# Nanobody mutations at the interface with a DUF2384 protein

The target was a DUF2384 domain-containing protein from Sphingomonadales.

Target sequence: MTTQTPDAATTPTPARTAPGRRFTPRNAVRLAPDAAERQGRVTRLAIEALGASAAILFLNSEHDGLSDRPLPLATASEDGLQSVLRLLEPAAA

Starting nanobody, numbered sequentially rather than by an antibody scheme: QLQLVESGGGLVQAGGSMRLSCAASRNVDLIQAGWHRQAPGKQRELVAKIVDGTPNYADSVKGRFTISRDNTKNTVYLQMNSLKVEDTAVYYCAAIASSNFRFYWGQGTQVTVSS

Predicted complex (target, then binder):
């Protein structure tokens, strides 16, 4: 399950293995663990930078320089996350 | 277009106090406003910021500096007390505009603390 799996976006059933129980019941919106971690990180950092109300608007709006809205972009890949974080940074280093 | 103008810098003896001001355009609401500083040979660092009314401080200035904001004037202040020689730097005002979520920077004001 952890062999680079999260971004492979494969949601395997836990197979017929002895761990027949899955800790990952299937909701339509359930995210792979790495994607969920990125979603949590971008959300927290946006709130820290913008406050809660502005963060929600920022994460779900289109911005110059991004290929998608920040939340789906950051959730999809580490590269996406880094591109969003650059918009939240006050100083280029 | 947003413009930020700092004022209030200068020379002060260690142990003294100084207040910086940063005036911003009233045509652009600010989501975040704050102060950064750059000492000689160092990278620019956050000193203090206000986000959604909540101040945050770098550990090196907690208890000595106070950031405040007058929303009716789009003005941000930094009250600096118990100044130390290591506080010597160029201080920059920075803010994020609500209209485009971009950072804007002032041109900086020098603060020099002499021993």
């Amino acid at each position: 399950m952890t062999t680079q799996t999260p971004d492979a976006a494969t949601t395997p059933t836990p197979a017929r293995t002895a761990p027949g129980r899955r800790f990952t019941p299937r909701n339509a919106v359930r995210l792979a663990p790495d994607a969920a971690e990125r979603q949590g990180r971008v959300t927290r950092l946006a709130i820290e930078a913008l406050g809660a109300s502005a963060a929600i608007l920022f994460l779900n709006s289109e911005h110059d320089g991004l290929s998608d809205r920040p939340l789906p972009l950051a959730t999809a890949s580490e590269d996406g996350l880094q591109s969003v974080l650059r918009l939240l940074e006050p100083a280029a280093a | 277009q947003l413009q930020l103008v700092e004022s209030g810098g200068g020379l002060v003896q260690a142990g003294g106090s100084m207040r910086l001001s940063c005036a911003a355009s009233r045509n652009v609401d600010l989501i975040q406003a704050g102060w950064h500083r750059q000492a000689p040979g160092k990278q620019r660092e956050l000193v203090a910021k206000i986000v959604d009314g909540t101040p945050n401080y770098a550990d090196s200035v907690k208890g000595r500096f106070t950031i405040s904001r007058d929303n009716t004037k789009n003005t941000v202040y930094l009250q600096m007390n118990s100044l130390k020689v290591e506080d010597t730097a160029v201080y920059y005002c920075a803010a994020i505009a609500s209209s485009n979520f971009r950072f804007y920077w002032g041109q900086g004001t020098q603060v020099t603390v002499s021993s």

All structures and binding changes described here came from computational prediction, and none was measured.

## The aromatic residues of CDR3

The first design put tryptophan in place of the binder's Phe103, and computed binding went up sharply. Phenylalanine had rested against target Leu88, Glu89 and Pro90, where a helix gives way to a loop. Tryptophan kept those contacts and added a hydrogen bond to the backbone of target Leu87. Its broader ring and its NH donor, which phenylalanine lacks, probably both helped. This design became the template, meaning the best design so far and the base for further mutations.

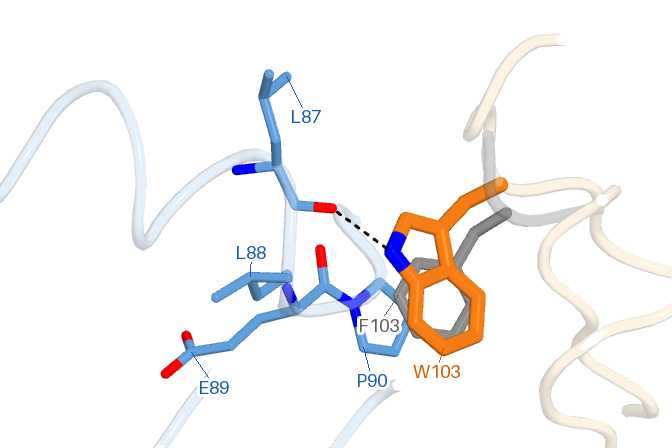
Tryptophan (orange) in place of Phe103 (gray), with target Leu87, Leu88, Glu89 and Pro90 in blue. Each close-up shows one of several predicted models, with close polar atoms joined by dashes; a bond that most other predictions lack is treated as absent in the text.

Methionine in place of Phe101, also in CDR3, was computed to be strongly unfavorable. The phenyl ring had lain against target Leu50, Leu57, Phe58 and His63, a largely hydrophobic patch. The mutant could not be placed reliably on the target, so its contacts were unknown. A flexible chain may be a poor substitute for a flat, rigid ring here.

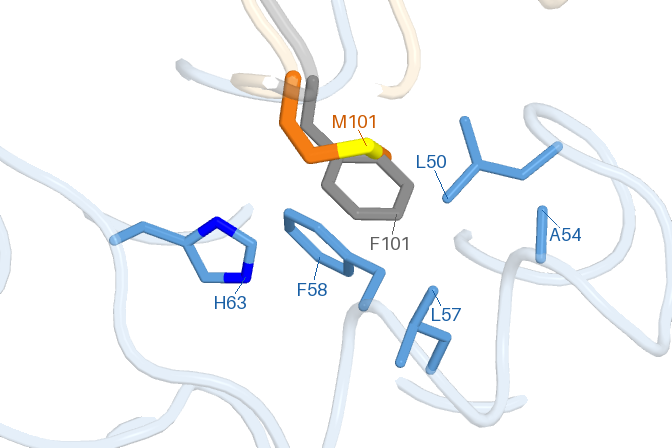
Methionine in place of Phe101, with target Leu50, Ala54, Leu57, Phe58 and His63.

## The surface around target Leu50

A design with tyrosine in place of Val51 in CDR2 and arginine in place of Trp103 was predicted to bind far worse. In the template, Val51 touched target Ala49 and Leu50, while Trp103 covered the target stretch from Leu87 to Pro90. No dependable bound structure emerged, and the effect of extra bulk at one site could not be separated from that of a charge at the other.

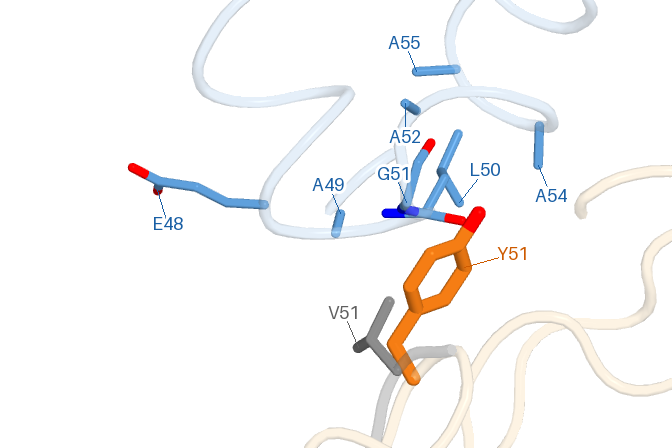
Tyrosine in place of Val51, overlaid on the template's pose near target Glu48, Ala49, Leu50 and Gly51.

With methionine in place of Ile31 in CDR1 and serine in place of Asp52 in CDR2, computed binding was essentially unchanged. Methionine met target Leu50 and Ala54, as isoleucine had. Asp52 had only grazed target Leu50, Gly51 and Ala52, and serine stayed just as peripheral, near Leu50 and Gly51. The similar contacts fitted the neutral result, and neither mutation was kept.

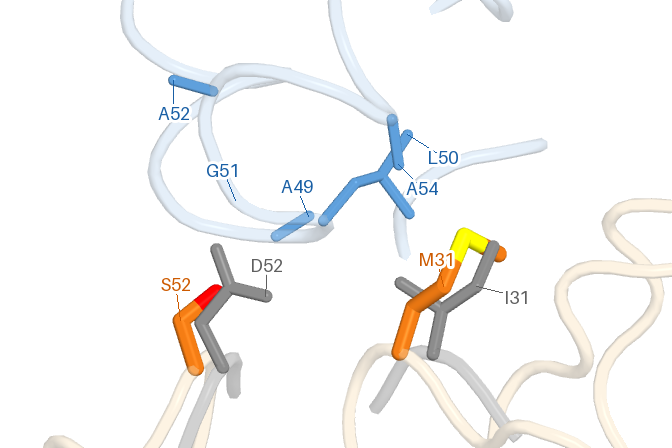
Methionine in place of Ile31 and serine in place of Asp52, with target Leu50, Gly51, Ala52 and Ala54.

Valine in place of Phe101 sent computed binding down steeply. The shorter side chain still reached target Leu50 and Phe58 but no longer met Leu57 or His63, and binder Ile96 lost its contact with target Leu50. A new hydrogen bond from binder Trp103 to the backbone of target Leu88 did not compensate. Valine seemed too small to cover the patch.

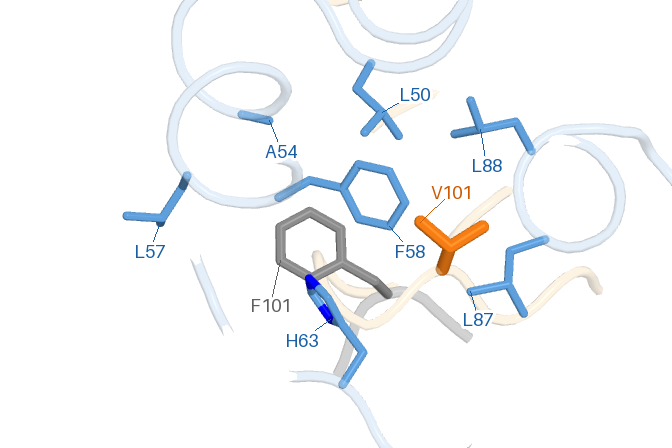
Valine in place of Phe101, with target Leu50, Leu57, Phe58, His63 and Leu88.

Leucine in place of Ile96, in CDR3, was computed to be unfavorable. Both side chains sat against target Leu50, so the contacts did not explain the loss. Because the two are isomers, the position of the branch may have mattered to the fit.

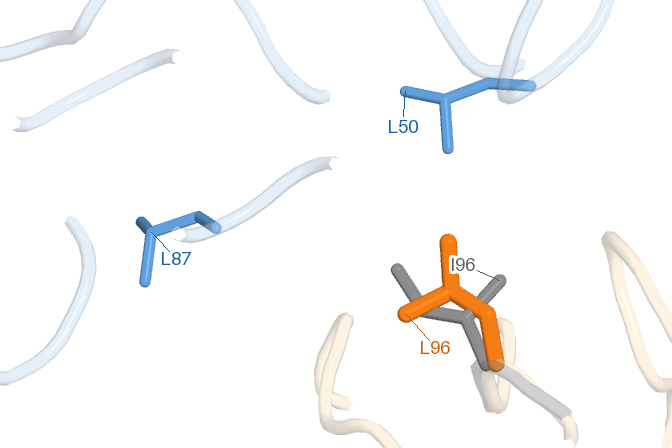
Leucine in place of Ile96, with target Leu50 and Leu87.

The design with tryptophan in place of Val51 was predicted to bind worse. Valine had contacted target Ala49 and Leu50, whereas tryptophan contacted Leu50 and Gly51. Binder Ile31 also came away from target Ala54. The large ring plausibly disturbed the way CDR1 and CDR2 sat together on this surface.

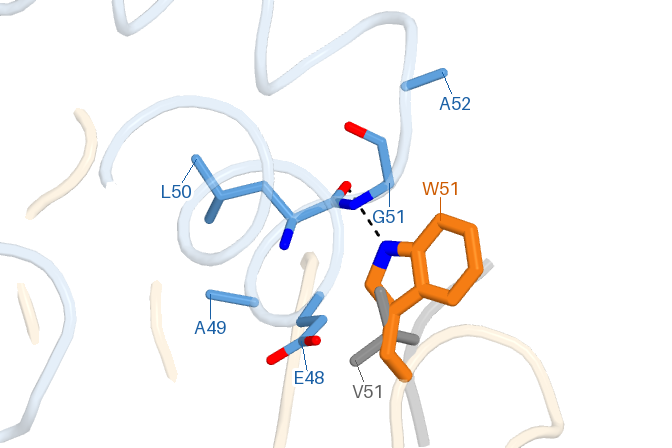
Tryptophan in place of Val51, with target Glu48 through Ala52.

## Between target Leu50 and the Leu87 to Pro90 stretch

Asparagine in place of Val51, together with methionine in place of Trp103, was computed to be highly unfavorable. The prediction gave no trustworthy arrangement of the complex. Asparagine brought a polar amide to the position facing target Ala49 and Leu50, and methionine lacked the ring and donor that had engaged target Leu87 to Pro90. Either mutation could have caused the loss.

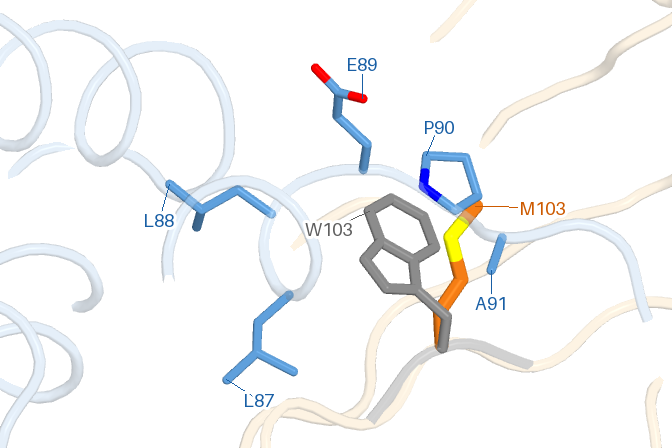
Methionine in place of Trp103, overlaid on the template's pose with target Leu87 through Ala91.

With methionine in place of Val51 and tyrosine in place of Ile96, computed binding went far down. Methionine retained target Ala49 and Leu50 and added Gly51. Tyrosine stayed against target Leu50 and formed a hydrogen bond to the backbone of Leu87, while binder Trp103 gained one to the backbone of target Leu88. These added contacts left the result unexplained, although both new side chains may have been too large for their sites.

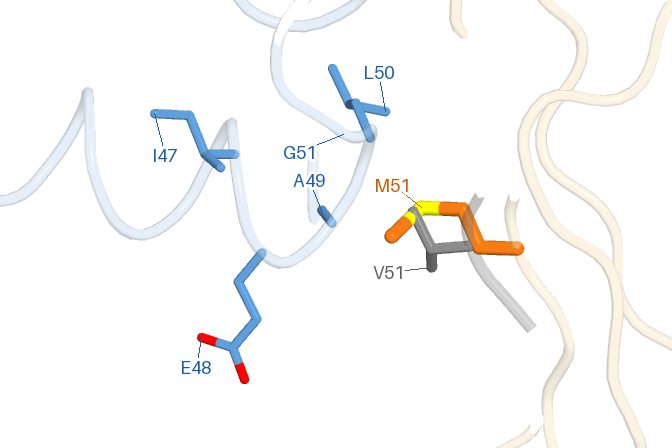
Methionine in place of Val51, with target Ile47 through Gly51.

A design carrying asparagine in place of Ile96 and isoleucine in place of Trp103 was predicted to bind much worse. Its position on the target was uncertain. A polar residue now stood where Ile96 had met target Leu50, and the new side chain at 103 could not form a hydrogen bond to target Leu87. Both were plausible costs, but their shares were unknown.

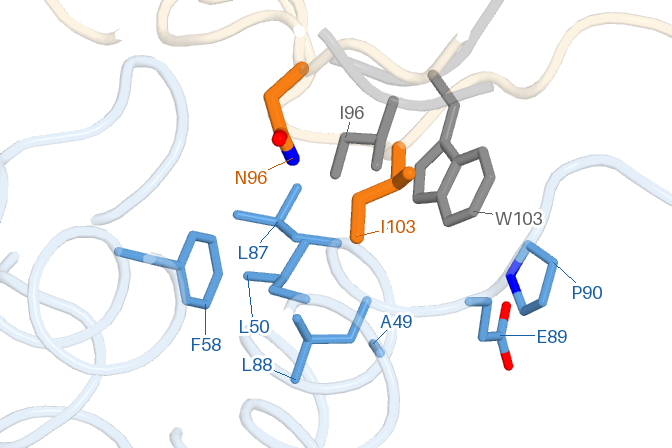
Asparagine in place of Ile96 and isoleucine in place of Trp103, with target Leu50, Phe58 and Leu87 through Pro90.

## The patch at target Leu57 and Phe58

Glycine in place of Phe101 was computed to be very unfavorable. It removed the whole side chain that had covered target Leu50, Leu57, Phe58 and His63, and no reliable complex was obtained. Lost hydrophobic burial was the likely cause, perhaps along with a more flexible CDR3.

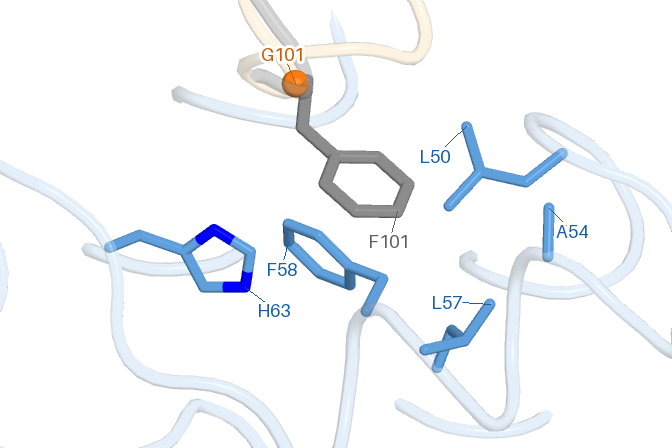
Glycine in place of Phe101, overlaid on the template's pose with target Leu50, Leu57, Phe58 and His63.

Tyrosine in place of Phe101 brought computed binding down. The ring kept target Leu50, Phe58 and His63 but lost Leu57, while binder Trp103 gained a hydrogen bond to the backbone of target Leu88. The penalty was smaller than with methionine, valine or glycine. This suggested that the patch suited an aromatic ring, preferably one without a polar hydroxyl.

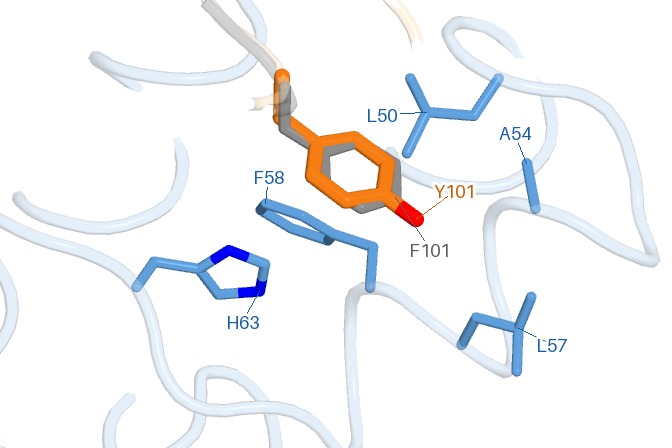
Tyrosine in place of Phe101, with target Leu50, Ala54, Leu57, Phe58 and His63.

## The helix end at target Ala49

The design with phenylalanine in place of Gln32 in CDR1 and histidine in place of Arg102 in CDR3 was predicted to bind far worse. Gln32 had made a hydrogen bond to the backbone of target Ala49, a residue that phenylalanine only brushed. Arg102 had been in marginal contact with target Asp64, and histidine found no consistent partner. A bulky ring may have fitted poorly at 32, but neither mutation was tested alone.

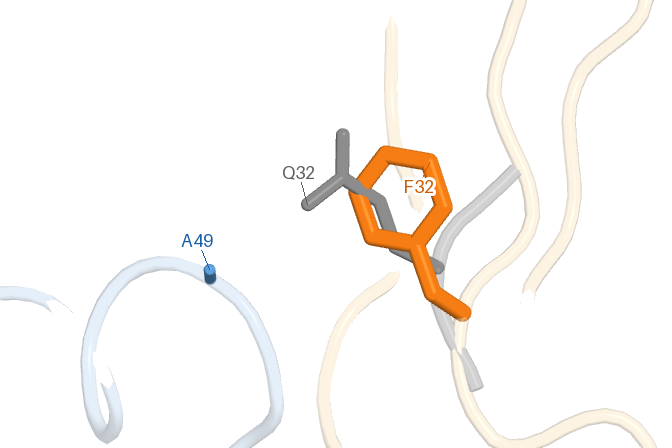
Phenylalanine in place of Gln32, with target Ala49.

Aspartate in place of Val51 made computed binding go down markedly. The mutant had no well-defined placement on the target. Valine had faced the nonpolar target residues Ala49 and Leu50, where a carboxylate would probably give up its surrounding water for little return. Nearby target Glu48 might also have repelled it.

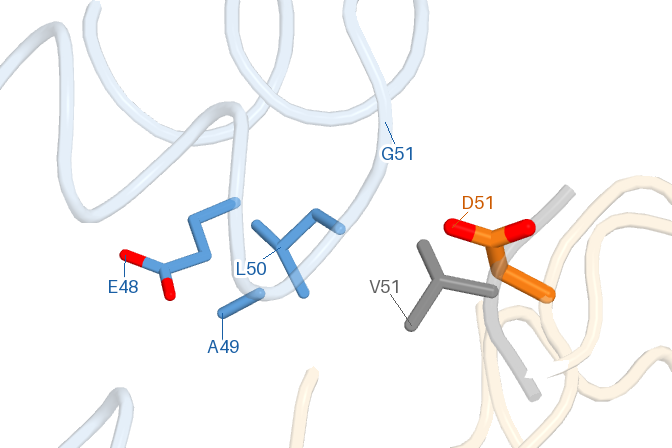
Aspartate in place of Val51, with target Glu48, Ala49, Leu50 and Gly51.

Arginine in place of Gln32, combined with glycine in place of Phe101, was computed to be strongly unfavorable. The pair replaced both the glutamine bonded to target Ala49 and the ring on the hydrophobic patch, and the new contacts could not be established. Glycine at 101 had already caused a large loss alone, so this design revealed little about arginine.

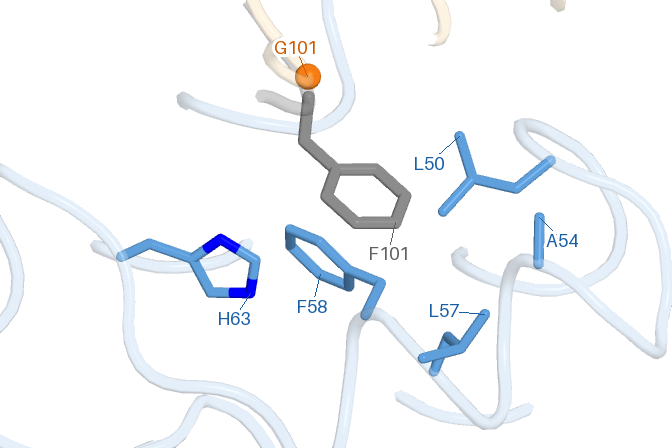
Glycine in place of Phe101, laid onto the template's pose beside target Leu50, Ala54, Leu57, Phe58 and His63.

With proline in place of Ile31 and glycine in place of Gln32, computed binding went up. Proline preserved the contacts with target Leu50 and Ala54. Glycine gave up the hydrogen bond to target Ala49 and only skimmed that residue, while binder Val51 gained a contact with target Glu48. A rigid proline beside a small, flexible glycine may have let CDR1 settle more closely, although neither could be credited alone. Both mutations were carried into the template.

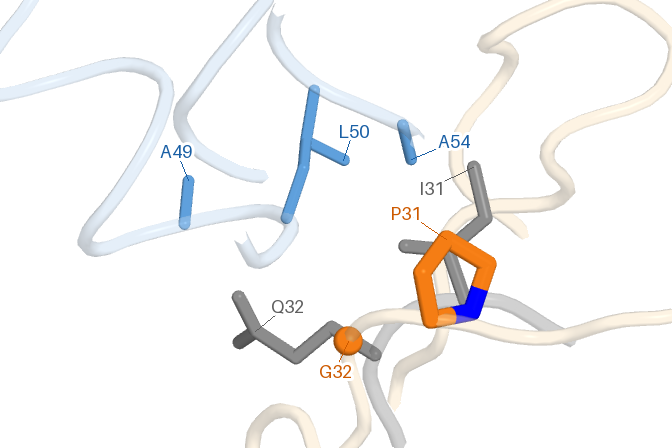
Proline in place of Ile31 and glycine in place of Gln32, with target Ala49, Leu50 and Ala54.

## The whole interface

The best design combined Pro31, Gly32 and Trp103. It was predicted to bind far better than the starting nanobody, and its interface was modelled with confidence.

Final sequence: QLQLVESGGGLVQAGGSMRLSCAASRNVDLPGAGWHRQAPGKQRELVAKIVDGTPNYADSVKGRFTISRDNTKNTVYLQMNSLKVEDTAVYYCAAIASSNFRWYWGQGTQVTVSS

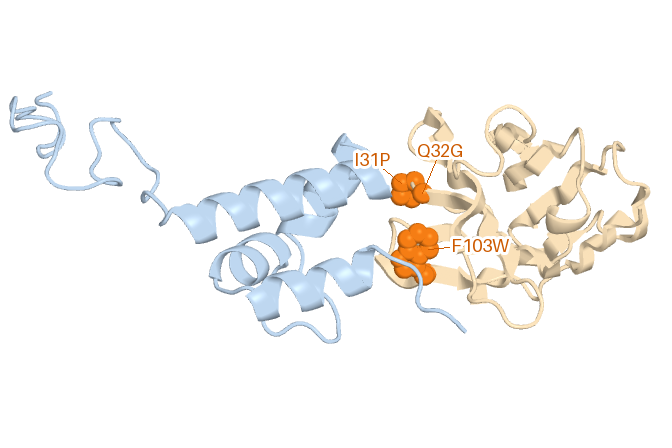
The final complex, with the target in pale blue, the binder in pale orange and the side chains that differ from the start as orange spheres.

The predictions favored a binder that surrounded target Leu50 with nonpolar side chains and carried two aromatic anchors in CDR3. Phenylalanine was the best residue tried at binder position 101, where it finally covered target Leu50, Ala54, Leu57, Phe58 and His63. Tryptophan was preferred at 103, lying along target Leu88 to Pro90 and bonding to the Leu87 backbone. Framework Trp105, which was never varied, extended the interface over target Pro90 and Ala91.

Around target Leu50, the predictions favored the binder's compact, beta-branched Val51 and Ile96, along with the proline and glycine pair at 31 and 32. They argued against a large ring or a negative charge at 51, against even a shifted branch at 96, and against smaller, nonaromatic or hydroxyl-bearing replacements at 101. Extra hydrogen bonds did not by themselves ensure better computed binding, and a close hydrophobic fit appeared to matter more.